# Changing an antibody Fv against a VapC toxin

The target is a VapC toxin family PIN domain ribonuclease from the PVC group.

Target sequence: MVLVDTSIWIDHFRKANGTLASLLEAEAVVIHPFVLGELACGNLSNRKEIIALLHALPSASKAEDDEILLFIERHHLMGRGIGLMDVHLLASCALDVRLLLTRDNGNRHQGRLQVPGADRQAS

Starting Fv, numbered sequentially along each chain: VH: QVQLQHSGGGLEQPGGSLRISCAASGFRILLWDMSWVRQAPGKGLQWVSTITALGGDTHYADSVRGRFTVSRDTSKNMVYLQMNSLRVEDTALYYCVKLLGQDDFWGQGTLVTVSS VL: DIQMTQSPATLSVSPGETVTLSCRASQSVSDDVAWYRHKAGQAPMILVSGASTRLSGAPARFSGSGYGTEFTLTITSLQSEDFAVYYCLQDYSDPDTFGQGTKVEVK

The two are predicted to dock like this:
């Protein structure tokens, strides 16, 4: 199961992201409550059907406020330009042991899968 | 498993109208960008239109904008191209295509002929 | 619209040769380029997406490269099924546009 960042959803609405479409077909997508909220605040074409689809997706675990503060300290996220929403996505992936699909500037149509809290693998 | 079955092609006069359609199976058209691509006799491939995944926004090549309308019925898993004000240069083999992702897939196409 | 210009228009070669096809975009398209092989009487087949990612249905003799405005498709050890027309496609900006095609024919 893969948690999908808001930016991937927004890009997909403009032009399909092949990784997201494949994950949706395979029923492997999880949505974070904050991502759902951000998308619902947007101007959605086919709004009724999209909101119904997003609402039917499995929901990610939302970290509590104290858990977020602890997560920031443990992972040294302070001073990195990371917003609170992004910290919540990372924390939820760590709580649920899930991959995160994020925008990849070098491959915008596919995105980048990552394992939150894991360092780069040495080969 | 993935199939794109075309229908609705044929002969029409300049200024006439025609609707071509594409039945998809093995995947949900709601989740993918679906496109029409055509090839005129002796010419290369030309993208015609796209209906986007989820939102269903429509995009058109300049040569067909205002004359052609792409649409879908997600409950029947069908994609349509309504072609109005047909011109001789619209004569082509029209492909319904799932162009994105690793599952890029092309139908066999349907022939549209516009002649007097 | 972004124009995709392919060269050469026609390439006459023998089986077993290595060939390189070129595609130039009128403006930067990042790596959002796909390559297709189109044999007469068949639907086009995608070979490469994202400029350099060979798709699972494409033989290993196909490789793509490029970024920005210049893209290439290389075919090593040409086989009989490779005598076809090849198209590049950009999907960076609406509308999507194909190049005019390169015909690879037997000498």
């Amino acid at each position: 199961m893969v948690l999908v960042d808001t930016s991937i959803w927004i890009d997909h609405f403009r032009k399909a992201n092949g990784t997201l479409a494949s994950l949706l077909e395979a029923e492997a997508v999880v949505i974070h409550p904050f991502v759902l909220g951000e998308l619902a605040c947007g101007n959605l074409s086919n709004r009724k059907e999209i909101i119904a689809l997003l609402h039917a997706l499995p929901s990610a675990s939302k970290a509590e406020d104290d858990e977020i503060l602890l997560f920031i300290e443990r992972h040294h996220l302070m001073g990195r330009g990371i917003g609170l929403m992004d910290v919540h996505l990372l924390a939820s992936c760590a709580l649920d042991v899930r991959l995160l699909l994020t925008r990849d500037n070098g491959n915008r149509h596919q995105g980048r899968l990552q394992v939150p809290g894991a360092d780069r693998q040495a080969s | 498993q993935v199939q794109l079955q075309h229908s609705g092609g044929g002969l029409e006069q300049p200024g006439g109208s025609l609707r071509i359609s594409c039945a998809a199976s093995g995947f949900r058209i709601l989740l993918w960008d679906m496109s029409w691509v055509r090839q005129a006799p002796g010419k290369g491939l030309q993208w015609v239109s796209t209906i986007t995944a989820l939102g269903g926004d429509t995009h058109y090549a300049d040569s067909v904008r205002g004359r052609f309308t792409v649409s879908r019925d997600t409950s029947k898993n069908m994609v349509y191209l309504q072609m109005n004000s047909l011109r001789v240069e619209d004569t082509a083999l029209y492909y319904c295509v799932k162009l994105l992702g690793q599952d890029d897939f092309w139908g066999q196409g349907t022939l549209v002929t516009v002649s007097s | 619209d972004i124009q995709m210009t392919q060269s050469p228009a026609t390439l006459s070669v023998s089986p077993g040769e290595t060939v390189t096809l070129s595609c130039r975009a009128s403006q930067s398209v990042s790596d959002d380029v796909a390559w297709y092989r189109h044999k007469a009487g068949q639907a086009p087949m995608i070979l490469v997406s994202g400029a350099s990612t060979r798709l699972s249905g494409a033989p290993a003799r196909f490789s793509g490269s490029g970024y920005g405005t210049e893209f290439t498709l290389t075919i090593t050890s040409l086989q009989s099924e490779d005598f076809a027309v090849y198209y590049c496609l950009q999907d960076y900006s609406d509308p999507d546009t194909f190049g005019q095609g390169t015909k690879v024919e037997v000498k």

All structures and binding effects here were predicted by computer, not measured in a lab.

## Light-chain L55→A

Shortening light-chain L55 to alanine left predicted affinity about level. Neither side chain made lasting contact with the target from this CDR-L2 position, so the starting design remained the running best.

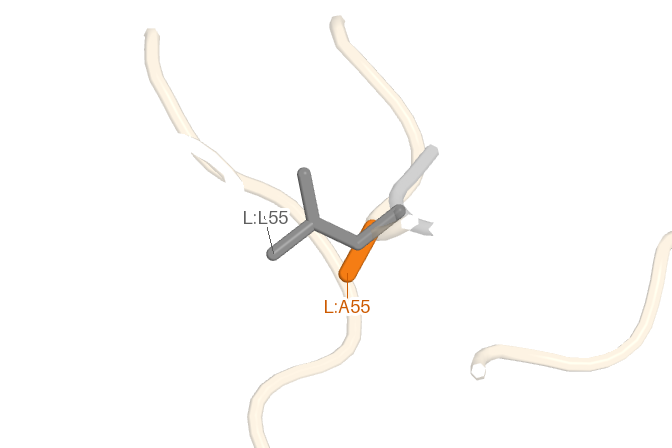
Light-chain L55→A with the old binder laid onto the new pose, the old side chain gray and the new one orange; target residues, blue in these close-ups, are too distant to appear. The close-ups each come from a single predicted structure, whose polar contacts are dashed; only those that persist from model to model count as bonds in the text.

## Heavy-chain L31→N

With heavy-chain L31→N in CDR-H1, the variant came out ahead in the prediction and became the running best. Leucine had rested against target L24 and E25, while asparagine kept only L24. Heavy-chain R28 gained a salt bridge to target E27 and a hydrogen bond to E25's backbone, and heavy-chain L54 traded target N46 and I50 for L24. A small polar residue may suit this acidic neighborhood better than leucine.

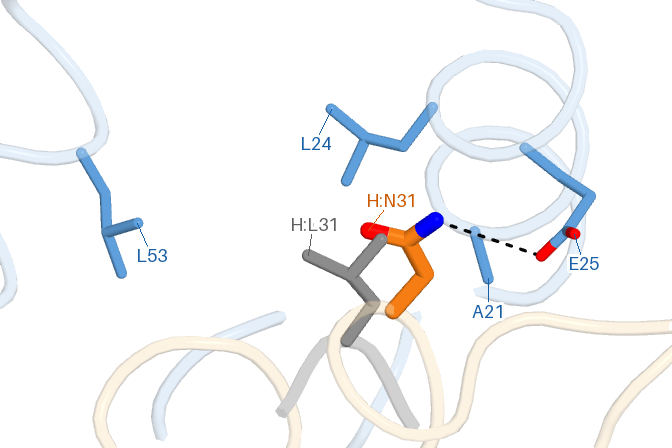
Heavy-chain L31→N beside target A21, L24, E25 and L53.

## Heavy-chain D57→E

Heavy-chain D57→E in CDR-H2 made little predicted difference and was dropped. Aspartate had hydrogen-bonded to target S45 and N46. The longer glutamate bonded to S45 and leaned against it, apparently an even trade.

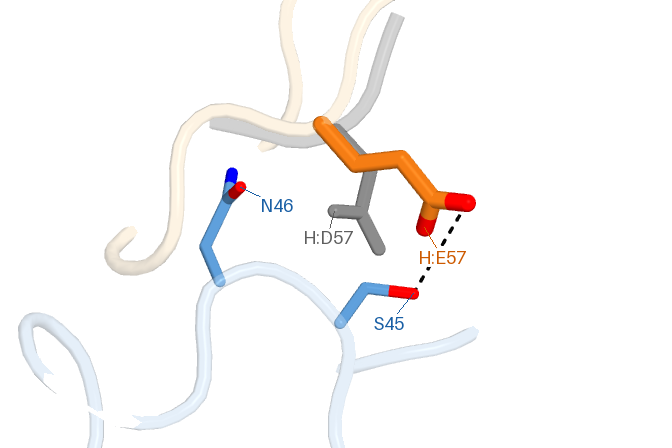
Heavy-chain D57→E with target S45 and N46.

## Heavy-chain R28→P, L30→N and G101→N

Combining heavy-chain R28→P, L30→N and G101→N had a strongly negative predicted effect, and the complex could no longer be modelled reliably. R28 had formed salt bridges with target E25 and E27, L30 had lain against target L53, and G101 had grazed target G18. Proline lacks both arginine's charge and a backbone NH, making it a plausible culprit, though the changes were not separated.

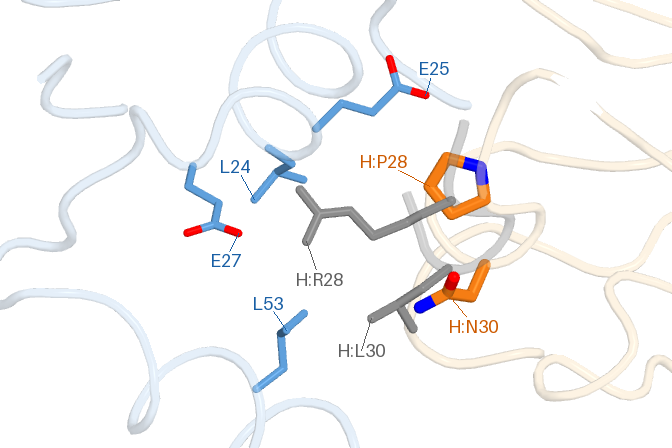
Heavy-chain R28→P and L30→N near target L24, E25, E27 and L53.

## Heavy-chain G56→R and L100→V, light-chain D32→F

The variant with heavy-chain G56→R and L100→V plus light-chain D32→F fell far behind in the prediction, with no trustworthy pose. Previously, G56 had skimmed target N46, L100 had leaned on target K15, and D32 had brushed target H109. Arginine or phenylalanine might have crowded the interface, but no single change could be blamed.

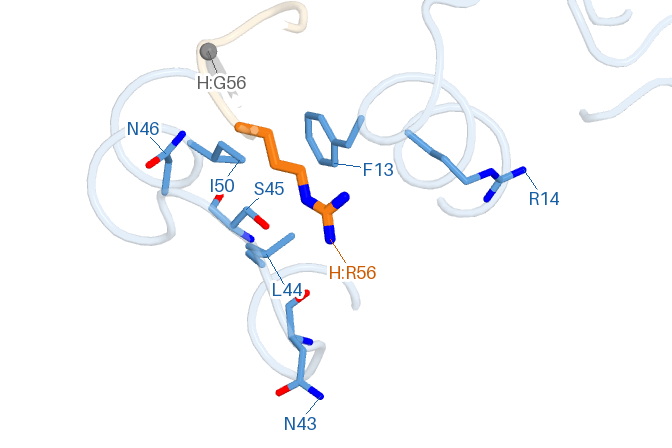
Heavy-chain G56→R, laid onto the earlier design's pose, near target F13, R14, S45, N46 and I50.

## Heavy-chain L100→Y

Predicted affinity hardly moved with heavy-chain L100→Y in CDR-H3, so leucine stayed. Tyrosine gave up leucine's contact with target K15 without finding another, and heavy-chain L54 lost target H12. Neither contact seemed essential.

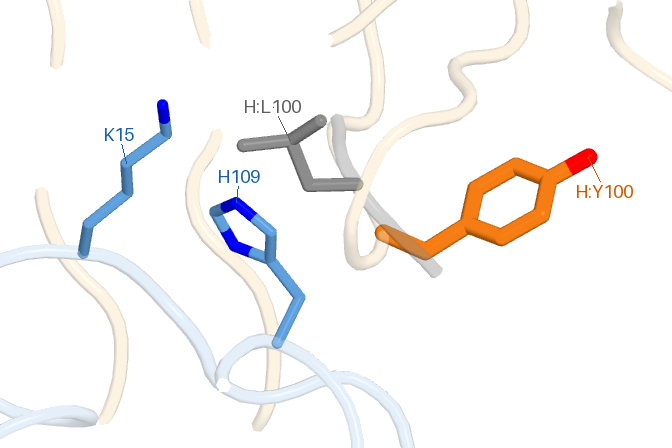
Heavy-chain L100→Y with target K15 and H109.

## Heavy-chain T52→I

Heavy-chain T52→I in CDR-H2 increased predicted affinity, giving a new running best. Threonine had only grazed target F13, whereas isoleucine reached lightly along H12, F13, R14 and K15. The larger nonpolar side chain probably filled the space beside this helix end better, although its contacts were faint.

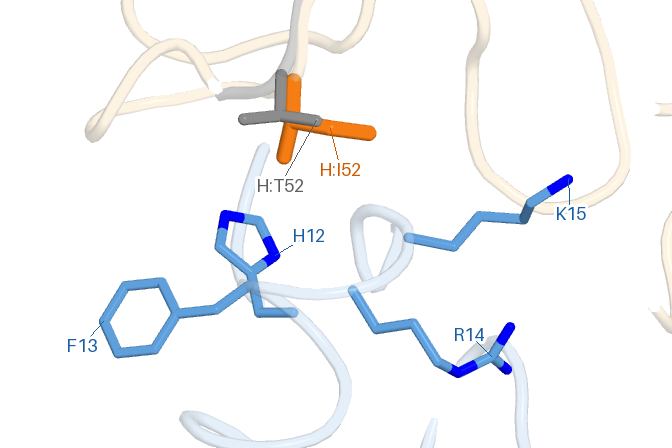
Heavy-chain T52→I alongside target H12, F13, R14 and K15.

## Heavy-chain N31→K

Predicted affinity decreased sharply with heavy-chain N31→K, and no dependable pose emerged. In the running best, asparagine touched target L24 and now also hydrogen-bonded to E25. A positive charge might seem suited to this acidic patch, but lysine may have been too long, or poorly placed so near heavy-chain R28.

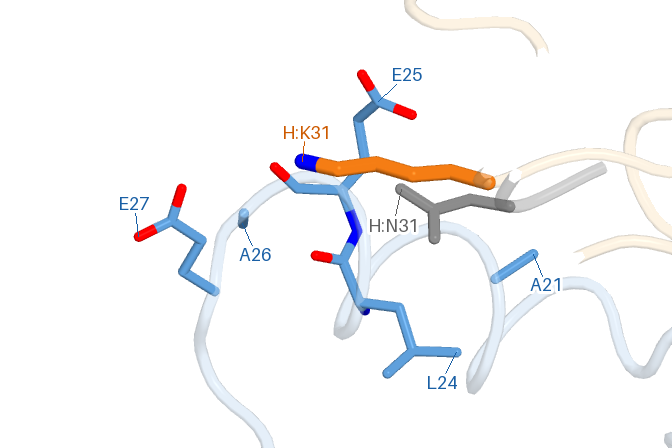
Heavy-chain N31→K, laid onto the earlier design's pose, near target A21, L24, E25 and E27.

## Heavy-chain W32→F, I52→V and L54→G

Together, heavy-chain W32→F, I52→V and L54→G came out far behind in the prediction, leaving the Fv's placement uncertain. W32 had covered target A21 and S22 and hydrogen-bonded to E25, a bond phenylalanine's ring cannot make. I52 had skimmed target H12 through K15, and L54 had met target H12 and L24. Every change removed bulk, so lost surface fit was a likely shared cause.

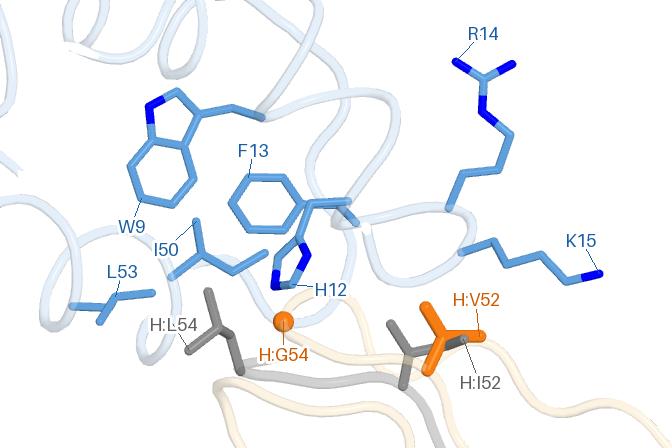
Heavy-chain L54→G and I52→V near target W9, H12, F13, R14, I50 and L53.

## Heavy-chain N31→K, I52→V and G101→S

For heavy-chain N31→K, I52→V and G101→S, the predicted effect was strongly negative, without a credible model of the complex. The changes replaced N31 at target L24 and E25, I52 beside H12 through K15, and G101 near A16 and G18. N31→K had caused a large predicted loss alone, so little could be learned about the other two.

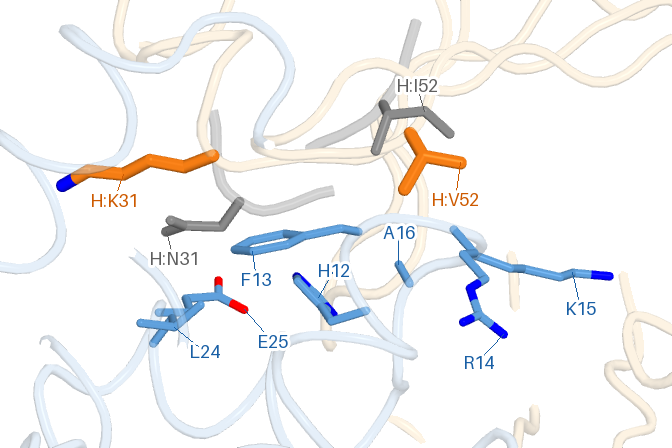
Heavy-chain I52→V and N31→K with target H12 through A16, L24 and E25.

## Heavy-chain R28→Y and D57→T, light-chain D32→Q

Heavy-chain R28→Y and D57→T with light-chain D32→Q decreased predicted affinity. Tyrosine stayed against target E25 and kept a backbone hydrogen bond, but lost the salt bridges to E25 and E27. Threonine lost the hydrogen bonds to target S45 and N46, and glutamine lost aspartate's salt bridge to target R108 and bond to H109. Heavy-chain Q102 shifted from target H109 to a hydrogen bond with Q110. Removing these charges probably hurt, though their individual shares were unknown.

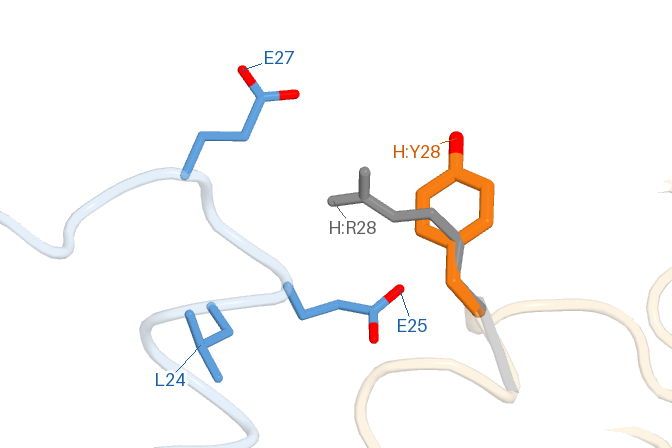
Heavy-chain R28→Y with target L24, E25 and E27.

## Heavy-chain L54→M

Heavy-chain L54→M in CDR-H2 was roughly neutral in the prediction and was not kept. Leucine had touched target H12 and L24, while flexible methionine reached the hydrophobic W9, F13 and L53. Heavy-chain L30 also met target L53, and heavy-chain Q102 left target H109. One set of contacts seemingly replaced another of similar value.

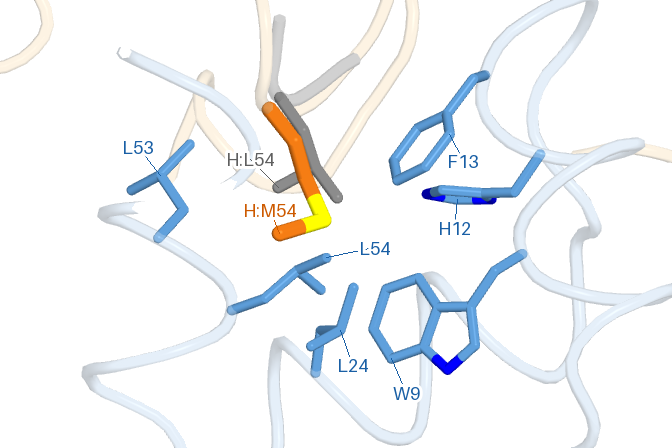
Heavy-chain L54→M among target W9, H12, F13, L24, L53 and L54.

## Heavy-chain L54→M, L99→N and Q102→G

Heavy-chain L54→M, L99→N and Q102→G together had a positive predicted effect, and all three entered the running best. Methionine exchanged target H12 and L24 for F13 and L53, with heavy-chain L30 also reaching L53. In CDR-H3, position 99 had no lasting target contact before or after, and glycine gave up Q102's contact with target H109, against which light-chain D32 now settled. Since methionine alone had been neutral, the gain probably needed at least one CDR-H3 change, perhaps through altered loop shape.

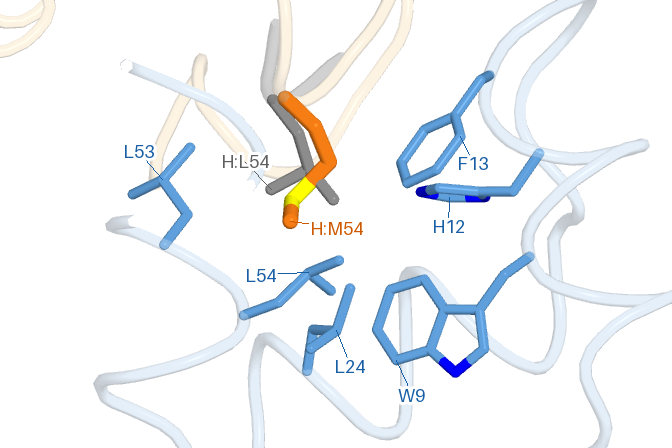
Heavy-chain L54→M in the combined variant, with target W9, H12, F13, L24, L53 and L54.

## Light-chain L55→A

On this updated background, light-chain L55→A left predicted affinity essentially unchanged. Both residues again stayed clear of the target, and leucine was retained.

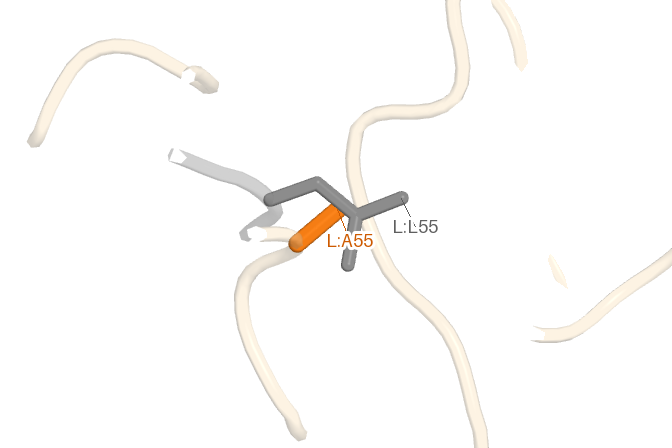
Light-chain L55→A, with no target residue near enough to draw.

## Heavy-chain D33→G

Heavy-chain D33→G in CDR-H1 put the variant far behind in the prediction. Aspartate had sat against target A16 and hydrogen-bonded to its backbone, whereas glycine only brushed it. Heavy-chain R28 lost its bond to the target's E25 backbone, heavy-chain W32 slid from target S22 to G18, and light-chain D32 lost its bond to target H109. New contacts from heavy-chain A53 to target H12 and light-chain D96 to target K15 did not compensate, suggesting that D33 had anchored the wider interface.

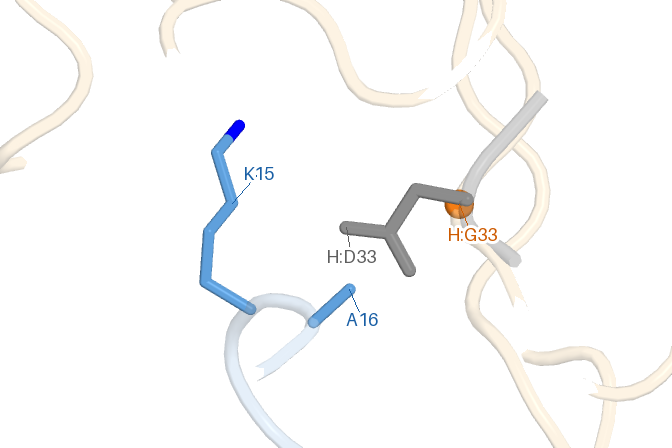
Heavy-chain D33→G beside target K15 and A16.

## Light-chain D31→S

The prediction was about even for light-chain D31→S in CDR-L1, and aspartate stayed. It had grazed target R108 and H109, while serine hydrogen-bonded to the target's G106 backbone. Heavy-chain G101 and light-chain S49 gained bonds to target H109 and N107, respectively. Light-chain D32 shifted from target H109 toward R108, and light-chain D91 lost its salt bridge to target K15. Gains and losses apparently cancelled.

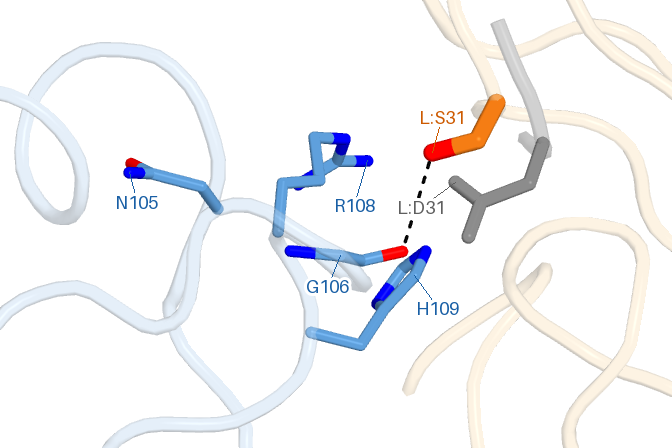
Light-chain D31→S near target N105, G106, R108 and H109.

## Light-chain D91→G

Light-chain D91→G in CDR-L3 had no clear predicted effect and was not adopted. Aspartate had lain against target K15 and formed a salt bridge with it. Glycine offered a backbone hydrogen bond instead, and light-chain D96 took over the salt bridge, which may have cushioned the loss.

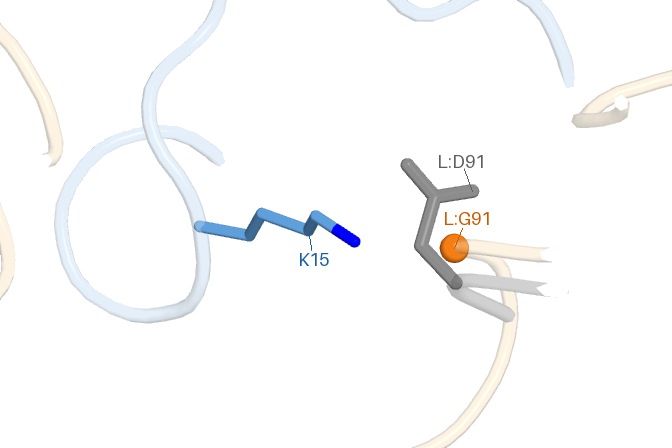
Light-chain D91→G with target K15.

## The final design

The overall best carried heavy-chain L31→N, T52→I, L54→M, L99→N and Q102→G. It came out far ahead of the start in the prediction, with moderate confidence in its modelled interface.

Final Fv: VH: QVQLQHSGGGLEQPGGSLRISCAASGFRILNWDMSWVRQAPGKGLQWVSTIIAMGGDTHYADSVRGRFTVSRDTSKNMVYLQMNSLRVEDTALYYCVKNLGGDDFWGQGTLVTVSS VL: DIQMTQSPATLSVSPGETVTLSCRASQSVSDDVAWYRHKAGQAPMILVSGASTRLSGAPARFSGSGYGTEFTLTITSLQSEDFAVYYCLQDYSDPDTFGQGTKVEVK

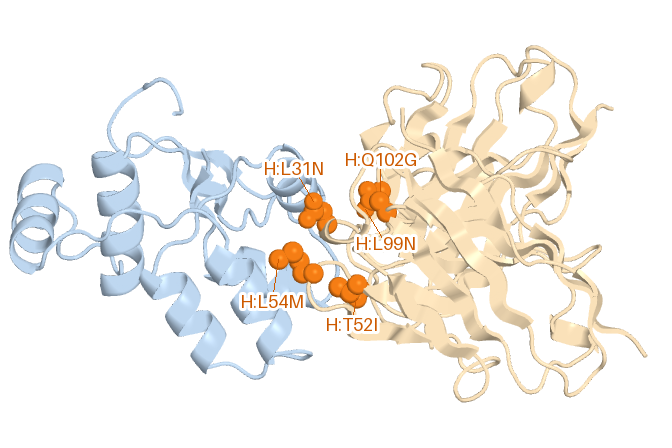
The final complex, with the target pale blue, the binder pale orange and side chains that differ from the start as orange spheres.

## What this target wants

The predictions favored a CDR-H1 that matched the target's polar groups. The clearest evidence was for heavy-chain D33 against the target's A16 backbone and the small polar N31 beside target L24 and E25. Heavy-chain R28 supplied a positive charge for target E25 and E27, and W32 a broad, hydrogen-bonding ring over target A21, S22 and E25, though both were changed only in combinations.

In CDR-H2, the models preferred isoleucine to threonine at heavy-chain 52, which ended up against target R14. Leucine or methionine suited position 54, near the target's hydrophobic helix residues, and either acidic residue suited 57, beside target S45. The favored CDR-H3 had N99 and G102, adopted together with M54. On the light chain, acidic residues complemented the target's basic loops, with D32 at R108 and H109, and D91 or D96 at K15.

The predictions argued most clearly against lysine at heavy-chain 31 and glycine at 33. They also disfavored the combinations that stripped charge from heavy-chain 28 and 57 and light-chain 32, shrank heavy-chain 32, 52 and 54, or added bulk at heavy-chain 56 and light-chain 32.